# A nanobody against a bacterial EthD domain-containing protein

The nanobody covers a helical stretch of a bacterial EthD domain-containing protein, an adjoining loop and the edge of a neighbouring strand. This surface mixes glutamates and an arginine with nonpolar side chains.

Target sequence: MAKSLLIALTSPASANSVEDFTTWYEETHIPEIRAVIPSVTEVSRYVLASVGNAGNDLPRFLAVYEIDDADPTAAEAALGAAMGAGQLTMTAALDGTVNPPVLQFFRGI

Starting nanobody: QVQLQESGGGLVQAGGSLRLSCAASGRSISTFAAGWFRQAPGKEREFVAAVKGNGGFTYNADSVKGRFTISRDNAKNTVSLQMNSLKPEDTAVYYCAAFIKDKDTRKWRNYWGQGTQVTVSS

The predicted pose of the binder on its target:
């Protein structure tokens, strides 16, 4: 059972960018997050189900990072430091404006 | 599906050097993060160093910064840890790890080697 989680909601820059976005996410981004947050033990990916979608939005993807630490404060600090230091590889296939990334840490209850 | 085998451990005097190697078989690990953890007796396993997929950027624990260097050779499907300026507190079993997407579950998870002993004498 995971002691805490990092939840990441992200979108590709366009419907045509999904393949490039997915390749970057799986081959570059997840490995970089794992390296920055060594307590990550598993990662799973999901796509937003379209049922009831009222907007004309870009596709939306969820990554769930399981963290073997009951207090995610150190992981959050490490991720913030890596982002501020430019240590994470960016891609033009990631939307930063229409549906910007949402990153949130959760403790188990 | 993937097997990791460490080598290069041993007994060394304080201030000395060792180079650990981790050979992966059964699957290429070139696109996945890989690294080293260590566990001293009575302590929890702790992070030492990691390298992201396709080489490039590396991460080190504060306790080993400036002393340990991780590298990978994707042609040989290996990850190595150069350990310099060794101290008695570096004594531990060192484990290679790769963070690999499981084909069946579609989850990334850690795969571990069996470990190699490093003992640093004063």
């Amino acid at each position: 059972m995971a002691k805490s989680l990092l939840i990441a909601l992200t979108s590709p820059a366009s419907a045509n960018s999904v393949e490039d976005f997915t390749t970057w996410y799986e081959e570059t981004h997840i490995p970089e997050i794992r390296a920055v947050i060594p307590s990550v033990t598993e990662v799973s990916r999901y796509v937003l189900a379209s049922v009831g979608n009222a907007g004309n939005d870009l596709p939306r993807f969820l990554a769930v990072y399981e963290i073997d630490d009951a207090d995610p404060t150190a992981a959050e600090a490490a991720l913030g430091a890596a982002m501020g230091a430019g240590q994470l590889t960016m891609t033009a296939a990631l939307d930063g404006t229409v549906n910007p990334p949402v990153l949130q840490f959760f403790r188990g209850i | 599906q993937v097997q990791l085998q460490e080598s290069g451990g041993g007994l060394v005097q304080a201030g000395g050097s060792l180079r650990l190697s981790c050979a992966a078989s059964g699957r290429s690990i070139s696109t996945f993060a890989a690294g080293w953890f260590r566990q001293a007796p009575g302590k929890e396993r702790e992070f030492v160093a990691a390298v992201k997929g396709n080489g490039g950027f590396t991460y080190n624990a504060d306790s080993v910064k400036g002393r340990f260097t991780i590298s990978r050779d994707n042609a040989k499907n290996t990850v190595s840890l150069q350990m310099n300026s060794l101290k008695p507190e570096d004594t531990a079993v060192y484990y290679c790890a790769a963070f690999i997407k499981d084909k069946d579950t579609r989850k990334w998870r850690n795969y571990w080697g069996q470990g190699t002993q490093v003992t640093v004498s004063s």

All structures here are computed, and each outcome reflects a prediction about the interface rather than a measured affinity. Numbering runs sequentially along each chain, without an antibody scheme.

At the outset, the binder's CDR3 lies along the strand, with Trp108 forming a backbone hydrogen bond to target Val43. Binder Lys101 and Lys107 pair with target Glu26 and Glu42, while CDR1, CDR2 and framework residues touch the helix and loop. Each round changes the reference, the best nanobody so far.

## Round 1

Gly53→Lys/Asn110→Gly is expected to reduce affinity. Lys53 in CDR2 gains a salt bridge to target Glu27, but CDR3 position 110 gives up its hydrogen bond to target Arg34. Binder Phe37 and Phe99 also lose packing, so the new ion pair may not cover the losses.

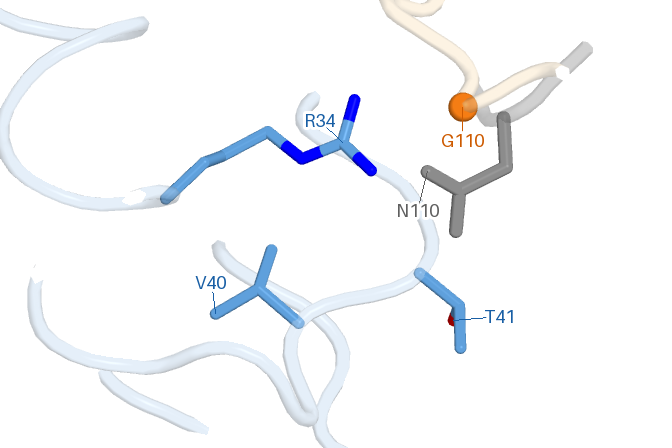
Asn110→Gly, with the old side chain in gray, the new residue in orange and target Arg34, Val40 and Thr41 in blue. The close-ups each come from a single predicted structure, whose polar contacts are dashed; the discussion ignores those that don't recur across predictions.

## Round 2

Phe57→Tyr leaves computed binding about the same. This CDR2 residue, previously without a stable contact, now rests on target Thr28 and hydrogen-bonds to Glu32 and Thr89. Such bonds may only replace those made with water. The reference stands.

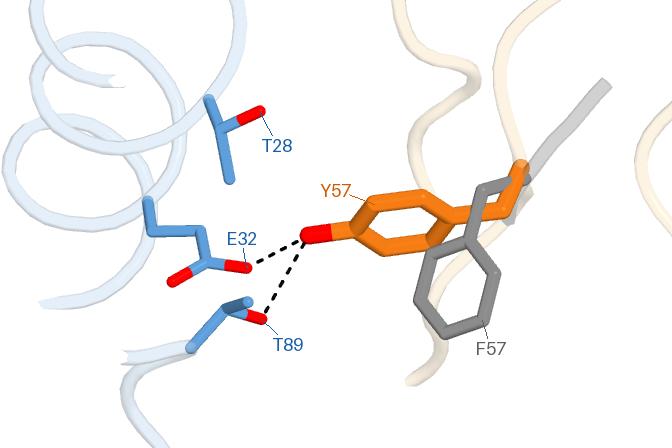
Phe57→Tyr near target Thr28, Glu32 and Thr89, with the old binder overlaid on the new pose.

## Round 3

With Phe57→Asn/Tyr59→Phe, computed binding goes up sharply, and this variant becomes the reference. Position 57 has no lasting contact before or after. Also in CDR2, Tyr59 touched target Ala35, whereas Phe59 spreads across Pro31, Glu32 and Ala35. Shedding the hydroxyl plausibly lets the ring settle against the helix, though either change could contribute.

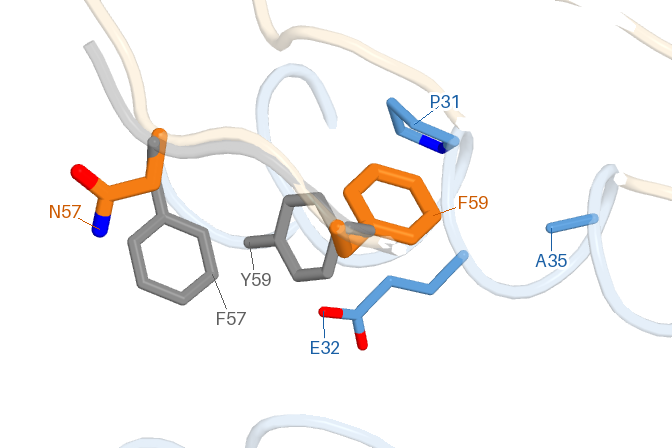
Tyr59→Phe and Phe57→Asn with target Pro31, Glu32 and Ala35, the old binder overlaid on the new pose.

## Round 4

Trp108→Tyr makes no real difference to predicted affinity and is not kept. Tyrosine preserves the packing on target Glu26 and Ile30 and the backbone bond to Val43. It trades packing against Val43 for a hydrogen bond to Glu26, apparently an even exchange.

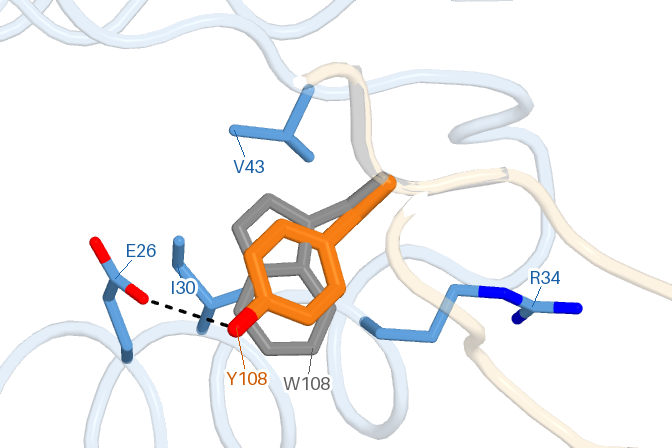
Trp108→Tyr beside target Glu26, Ile30, Arg34 and Val43.

## Round 5

Phe59→Tyr/Lys101→Ile is far less likely to bind, by the model, which cannot place it reliably. The pair restores a hydroxyl to the ring lying on the target helix and removes the charge that paired with target Glu26. Either could be costly.

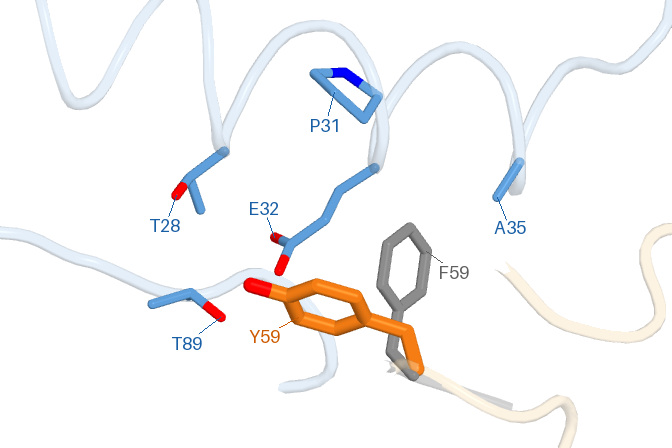
Phe59→Tyr overlaid on the earlier design's pose, with target Thr28, Pro31, Glu32, Ala35 and Thr89.

## Round 6

Lys52→Ile is expected to enhance affinity and is carried forward. In CDR2, lysine touched target Thr28 and formed a salt bridge with Glu32; isoleucine instead lies against Pro31 and Glu32. Binder Asn57 now hydrogen-bonds to that glutamate, and Phe59 reaches target Val36. Nonpolar packing seems worth more here than the ion pair, perhaps because the glutamate finds another partner.

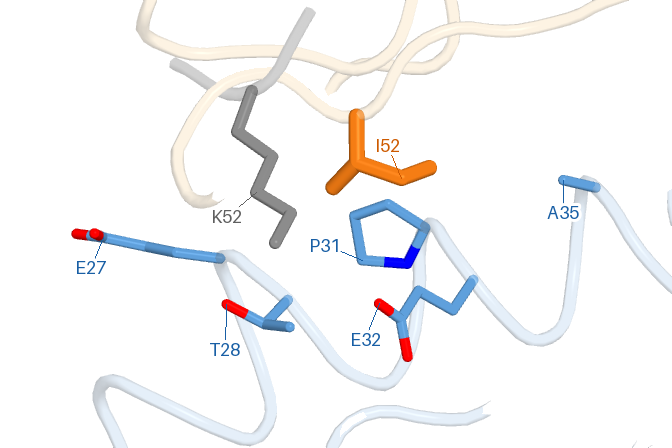
Lys52→Ile with target Glu27, Thr28, Pro31, Glu32 and Ala35.

## Round 7

Computed binding goes down steeply with Ile52→Leu/Phe99→Gln/Arg109→Lys, and no dependable pose emerges. In the reference, Phe99 in CDR3 covers target Arg34 and Val43, and Arg109 leans on target Glu42. Replacing a ring with a polar amide is a plausible cause, but the two subtler changes cannot be cleared.

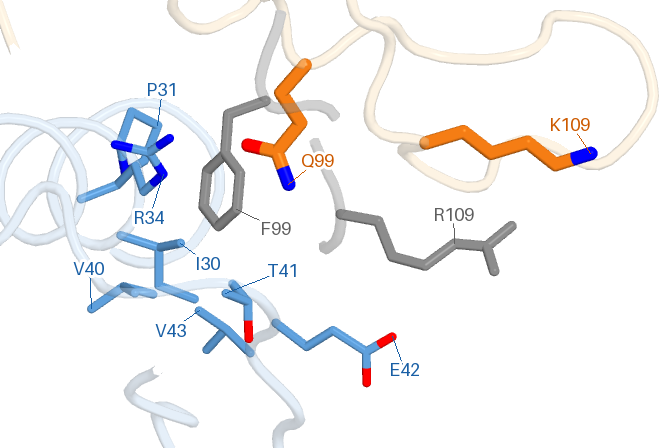
Phe99→Gln and Arg109→Lys overlaid on the earlier design's pose, with target Ile30, Pro31, Arg34 and Val40 through Val43.

## Round 8

Arg109→Asn alone is expected to reduce affinity greatly. Asparagine hydrogen-bonds to target Glu42, where arginine packed, while binder Phe37 loses target Pro38 and binder Lys101 stops packing on target Glu26. Removing a long, positive side chain beside an acidic residue may matter, although the contacts hardly explain so large a drop.

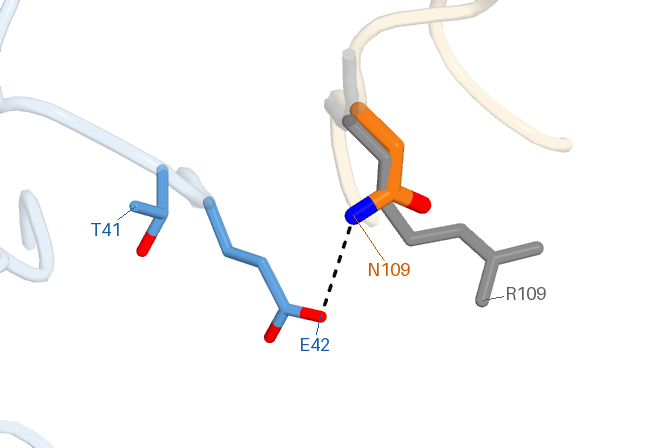
Arg109→Asn next to target Thr41 and Glu42.

## Round 9

Arg109→Asn/Asn110→Lys is much less likely to bind, by the model, and its placement is uncertain. Lysine would put a positive charge where asparagine hydrogen-bonds to target Arg34, inviting repulsion. However, Asn109 already fares badly alone, so this round shows only that Lys110 fails to rescue it.

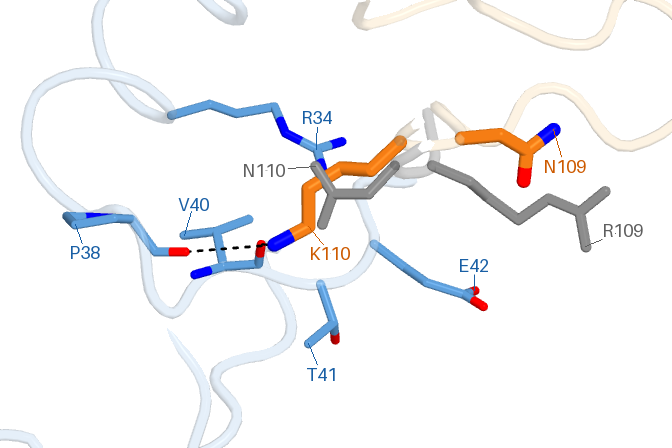
Asn110→Lys and Arg109→Asn with target Arg34, Pro38, Val40, Thr41 and Glu42.

## Round 10

For Phe99→Trp/Trp108→Val/Asn110→Trp, computed binding falls a long way, leaving no trustworthy pose. Two bulky indoles might crowd target Arg34. Meanwhile, valine is probably too short to span target Glu26, Ile30, Val43 and Arg45 as Trp108 does.

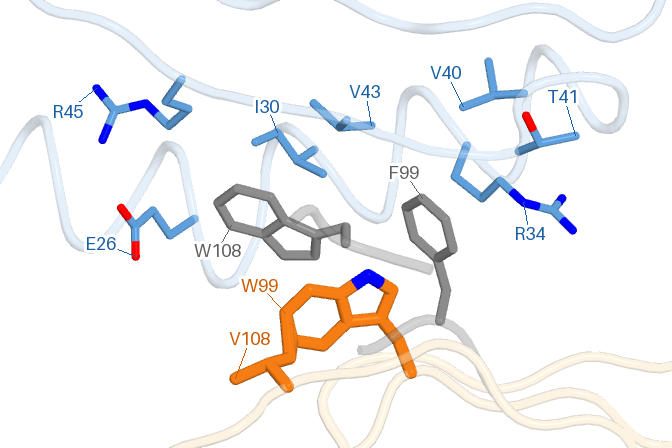
Phe99→Trp and Trp108→Val overlaid on the earlier design's pose, with target Glu26, Ile30, Arg34, Val40, Thr41, Val43 and Arg45.

## Round 11

Asn54→Arg/Lys103→Arg/Trp108→Phe is more likely to bind, by the model, and becomes the reference. In CDR2, Arg54 turns a hydrogen bond with target Glu27 into a salt bridge. Phe108 lets go of target Arg45 but keeps Glu26, Ile30 and Val43, including the backbone bond. Position 103 in CDR3 makes no persistent contact either way.

Elsewhere, binder Lys107 gains a salt bridge to target Glu66, and Arg109 eases off target Glu42. Better charge pairing may explain the gain, but no single change can be credited.

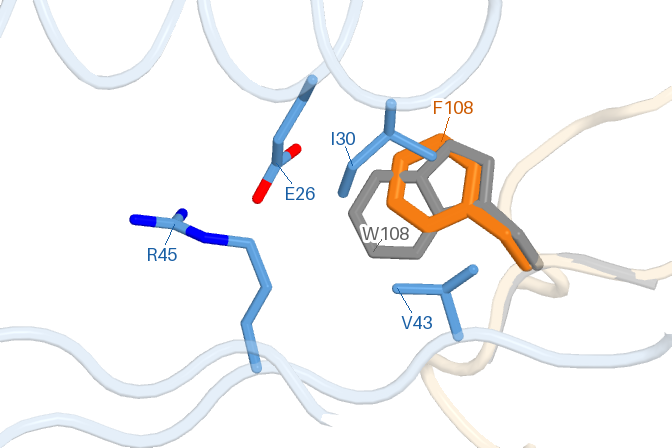
Trp108→Phe among target Glu26, Ile30, Val43 and Arg45.

## Round 12

Phe59→Leu/Phe99→Ile/Arg106→Val is expected to reduce affinity substantially. Val106 in CDR3 engages target Ser44 and Tyr46 and forms a backbone bond with Arg45, where arginine only grazed Val43. Yet Leu59 loses target Ala35 and Val36, and Ile99 loses Val43. Extra contact along the strand apparently cannot offset the loss of two rings.

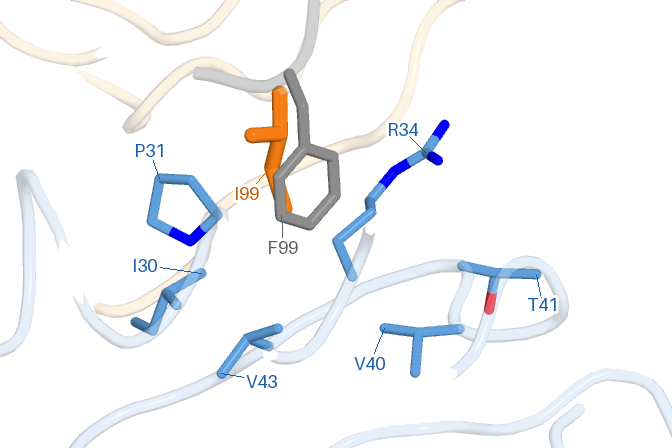
Phe99→Ile with target Ile30, Pro31, Arg34, Val40, Thr41 and Val43.

## Round 13

Computed binding goes down markedly with Phe99→Leu/Phe108→Tyr. Leu99 keeps target Arg34 but exchanges Val43 for Ile30 and Pro31. Tyr108 adds a hydrogen bond to target Glu26, while binder Lys101 stops packing on that residue. This pair alone cannot show which change is responsible.

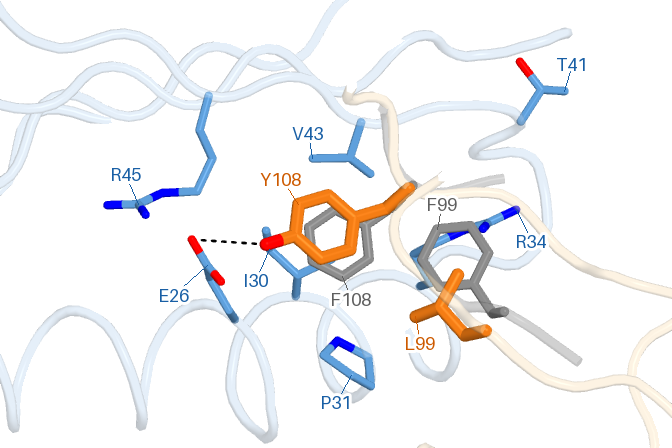
Phe108→Tyr and Phe99→Leu with target Glu26, Ile30, Pro31, Arg34, Thr41, Val43 and Arg45.

## Round 14

Phe108→Trp/Asn110→Gln is less likely to bind, by the model. Tryptophan regains target Arg45 and glutamine retains the hydrogen bond to target Arg34, but binder Lys107 loses its salt bridge with target Glu66. The larger side chains may shift CDR3 enough to break it.

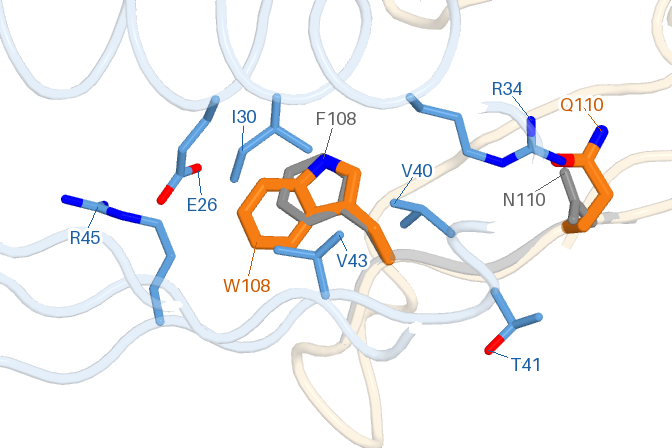
Phe108→Trp and Asn110→Gln with target Glu26, Ile30, Arg34, Val40, Thr41, Val43 and Arg45.

## Round 15

A large loss of affinity is expected from Phe108→Ile/Arg109→Lys/Asn110→Asp, for which the model settles on no convincing arrangement. Aspartate could in principle pair with target Arg34, but it brings negative charge to an acidic surface. Isoleucine also removes the ring lying on target Ile30 and Val43. The separate effects, including that of Lys109, remain unknown.

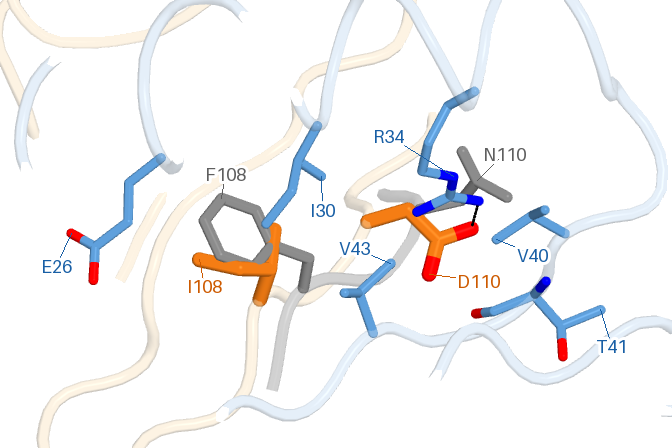
Phe108→Ile and Asn110→Asp with target Glu26, Ile30, Arg34, Val40, Thr41 and Val43.

## Round 16

Ile52→Val/Arg54→Leu/Phe108→Leu sends computed binding far down, without a reliable pose. Valine offers less surface to target Pro31, Leu54 cannot form a salt bridge with target Glu27, and Leu108 lacks a flat aromatic face. Three contact points may weaken at once.

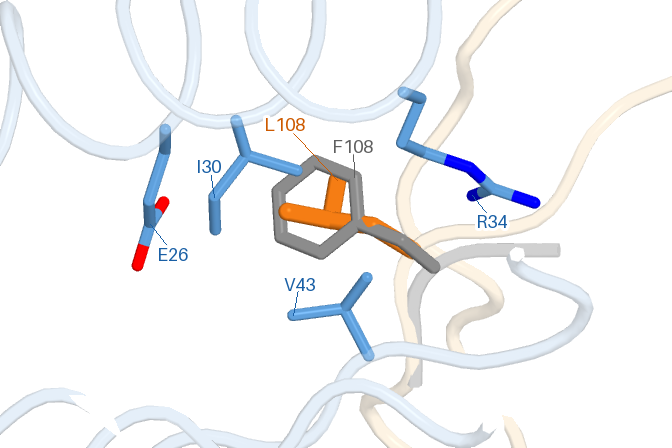
Phe108→Leu near target Glu26, Ile30, Arg34 and Val43.

## Round 17

By the model, Phe99→Thr/Asn110→Tyr is far less likely to bind. Both new residues touch target Arg34, but Thr99 no longer reaches Val43 and Tyr110 lacks asparagine's hydrogen bond. Binder Phe37 also leaves that arginine. Although Phe108 gains contacts, a ring at 110 seems no substitute for the original pair.

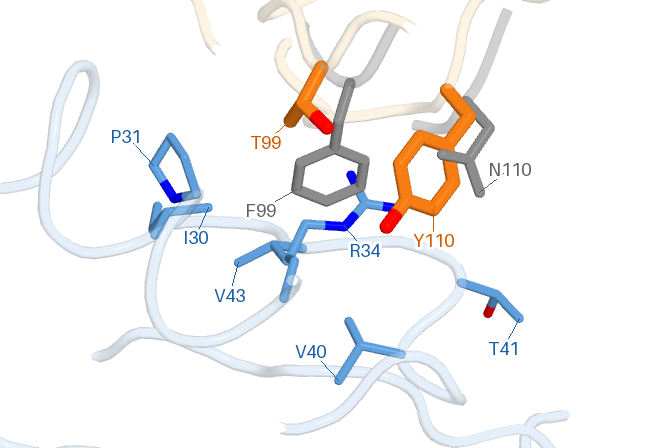
Phe99→Thr and Asn110→Tyr with target Ile30, Pro31, Arg34, Val40, Thr41 and Val43.

## Round 18

Phe59→Leu/Phe108→Tyr/Asn110→Gly is expected to reduce affinity. Leu59 picks up target Pro31 but loses Ala35 and Val36. Tyr108 hydrogen-bonds to target Glu26 while ceasing to pack on Ile30 and Val43, and Gly110 swaps the bond to target Arg34 for a backbone bond with Thr41. The new polar contacts seem not to repay the lost packing.

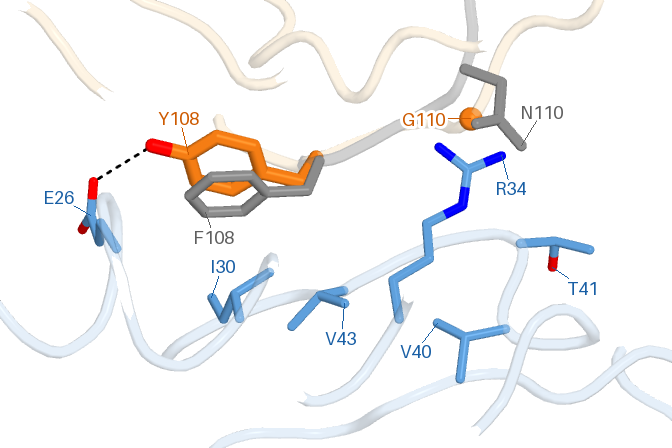
Phe108→Tyr and Asn110→Gly with target Glu26, Ile30, Arg34, Val40, Thr41 and Val43.

## Round 19

With Phe108→Tyr alone, computed binding goes down sharply, so the drop in round 13 need not stem from Leu99. The ring keeps its contacts and adds a hydrogen bond to the backbone of target Glu26, while binder Lys101 again stops packing there.

The hydroxyl may be awkward to accommodate, but the contacts do not account for the size of the loss. Tyrosine matches tryptophan in round 4 and costs less in the combination of round 18, so its effect appears to depend on context.

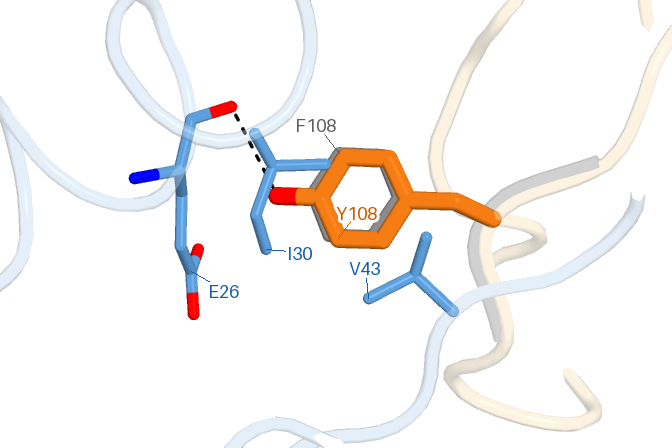
Phe108→Tyr beside target Glu26, Ile30 and Val43.

## What the predictions favor

The best design is the reference from round 11, carrying Lys52→Ile/Asn54→Arg/Phe57→Asn/Tyr59→Phe/Lys103→Arg/Trp108→Phe. Its interface is modelled with confidence, and it is predicted to bind far better than the starting nanobody.

Final nanobody: QVQLQESGGGLVQAGGSLRLSCAASGRSISTFAAGWFRQAPGKEREFVAAVIGRGGNTFNADSVKGRFTISRDNAKNTVSLQMNSLKPEDTAVYYCAAFIKDRDTRKFRNYWGQGTQVTVSS

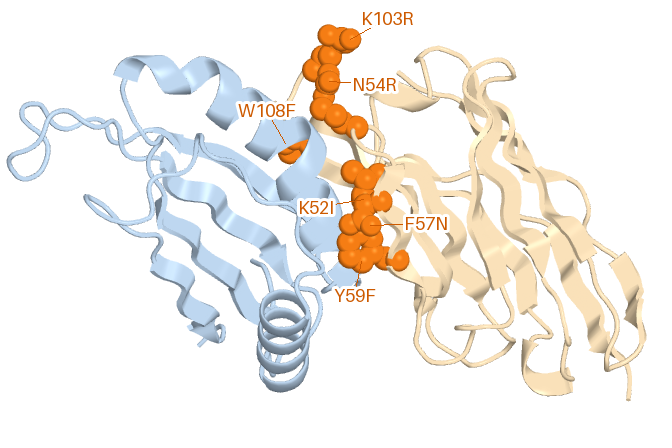
The final complex, with the target in pale blue, the binder in pale orange and the changed side chains as orange spheres.

The predictions favor nonpolar packing along the target helix. Binder Ile52 covers target Pro31 and Phe59 covers Ala35 and Val36, supported by Ala33 and the framework rings Phe37 and Phe47. Between helix and strand, they favor phenylalanine at binder positions 99 and 108, with the backbone of 108 bonded to target Val43.

Around this core, the preferred binder supplies positive charges: Arg54 for target Glu27, Lys101 for Glu26, and Lys107 for Glu42 and Glu66. Arg109 is worth keeping despite its slight contact. Small amides at binder positions 57 and 110 hydrogen-bond to target Glu32 and Arg34.

The clearest changes to avoid are Arg109→Asn and Phe108→Tyr, each strongly disfavored alone. Every variant that replaces Phe99, changes Asn110 or removes the ring at 59 or 108 also fares worse, though that evidence comes only from combinations. On this surface, an added hydrogen bond is by itself a poor guide to predicted affinity.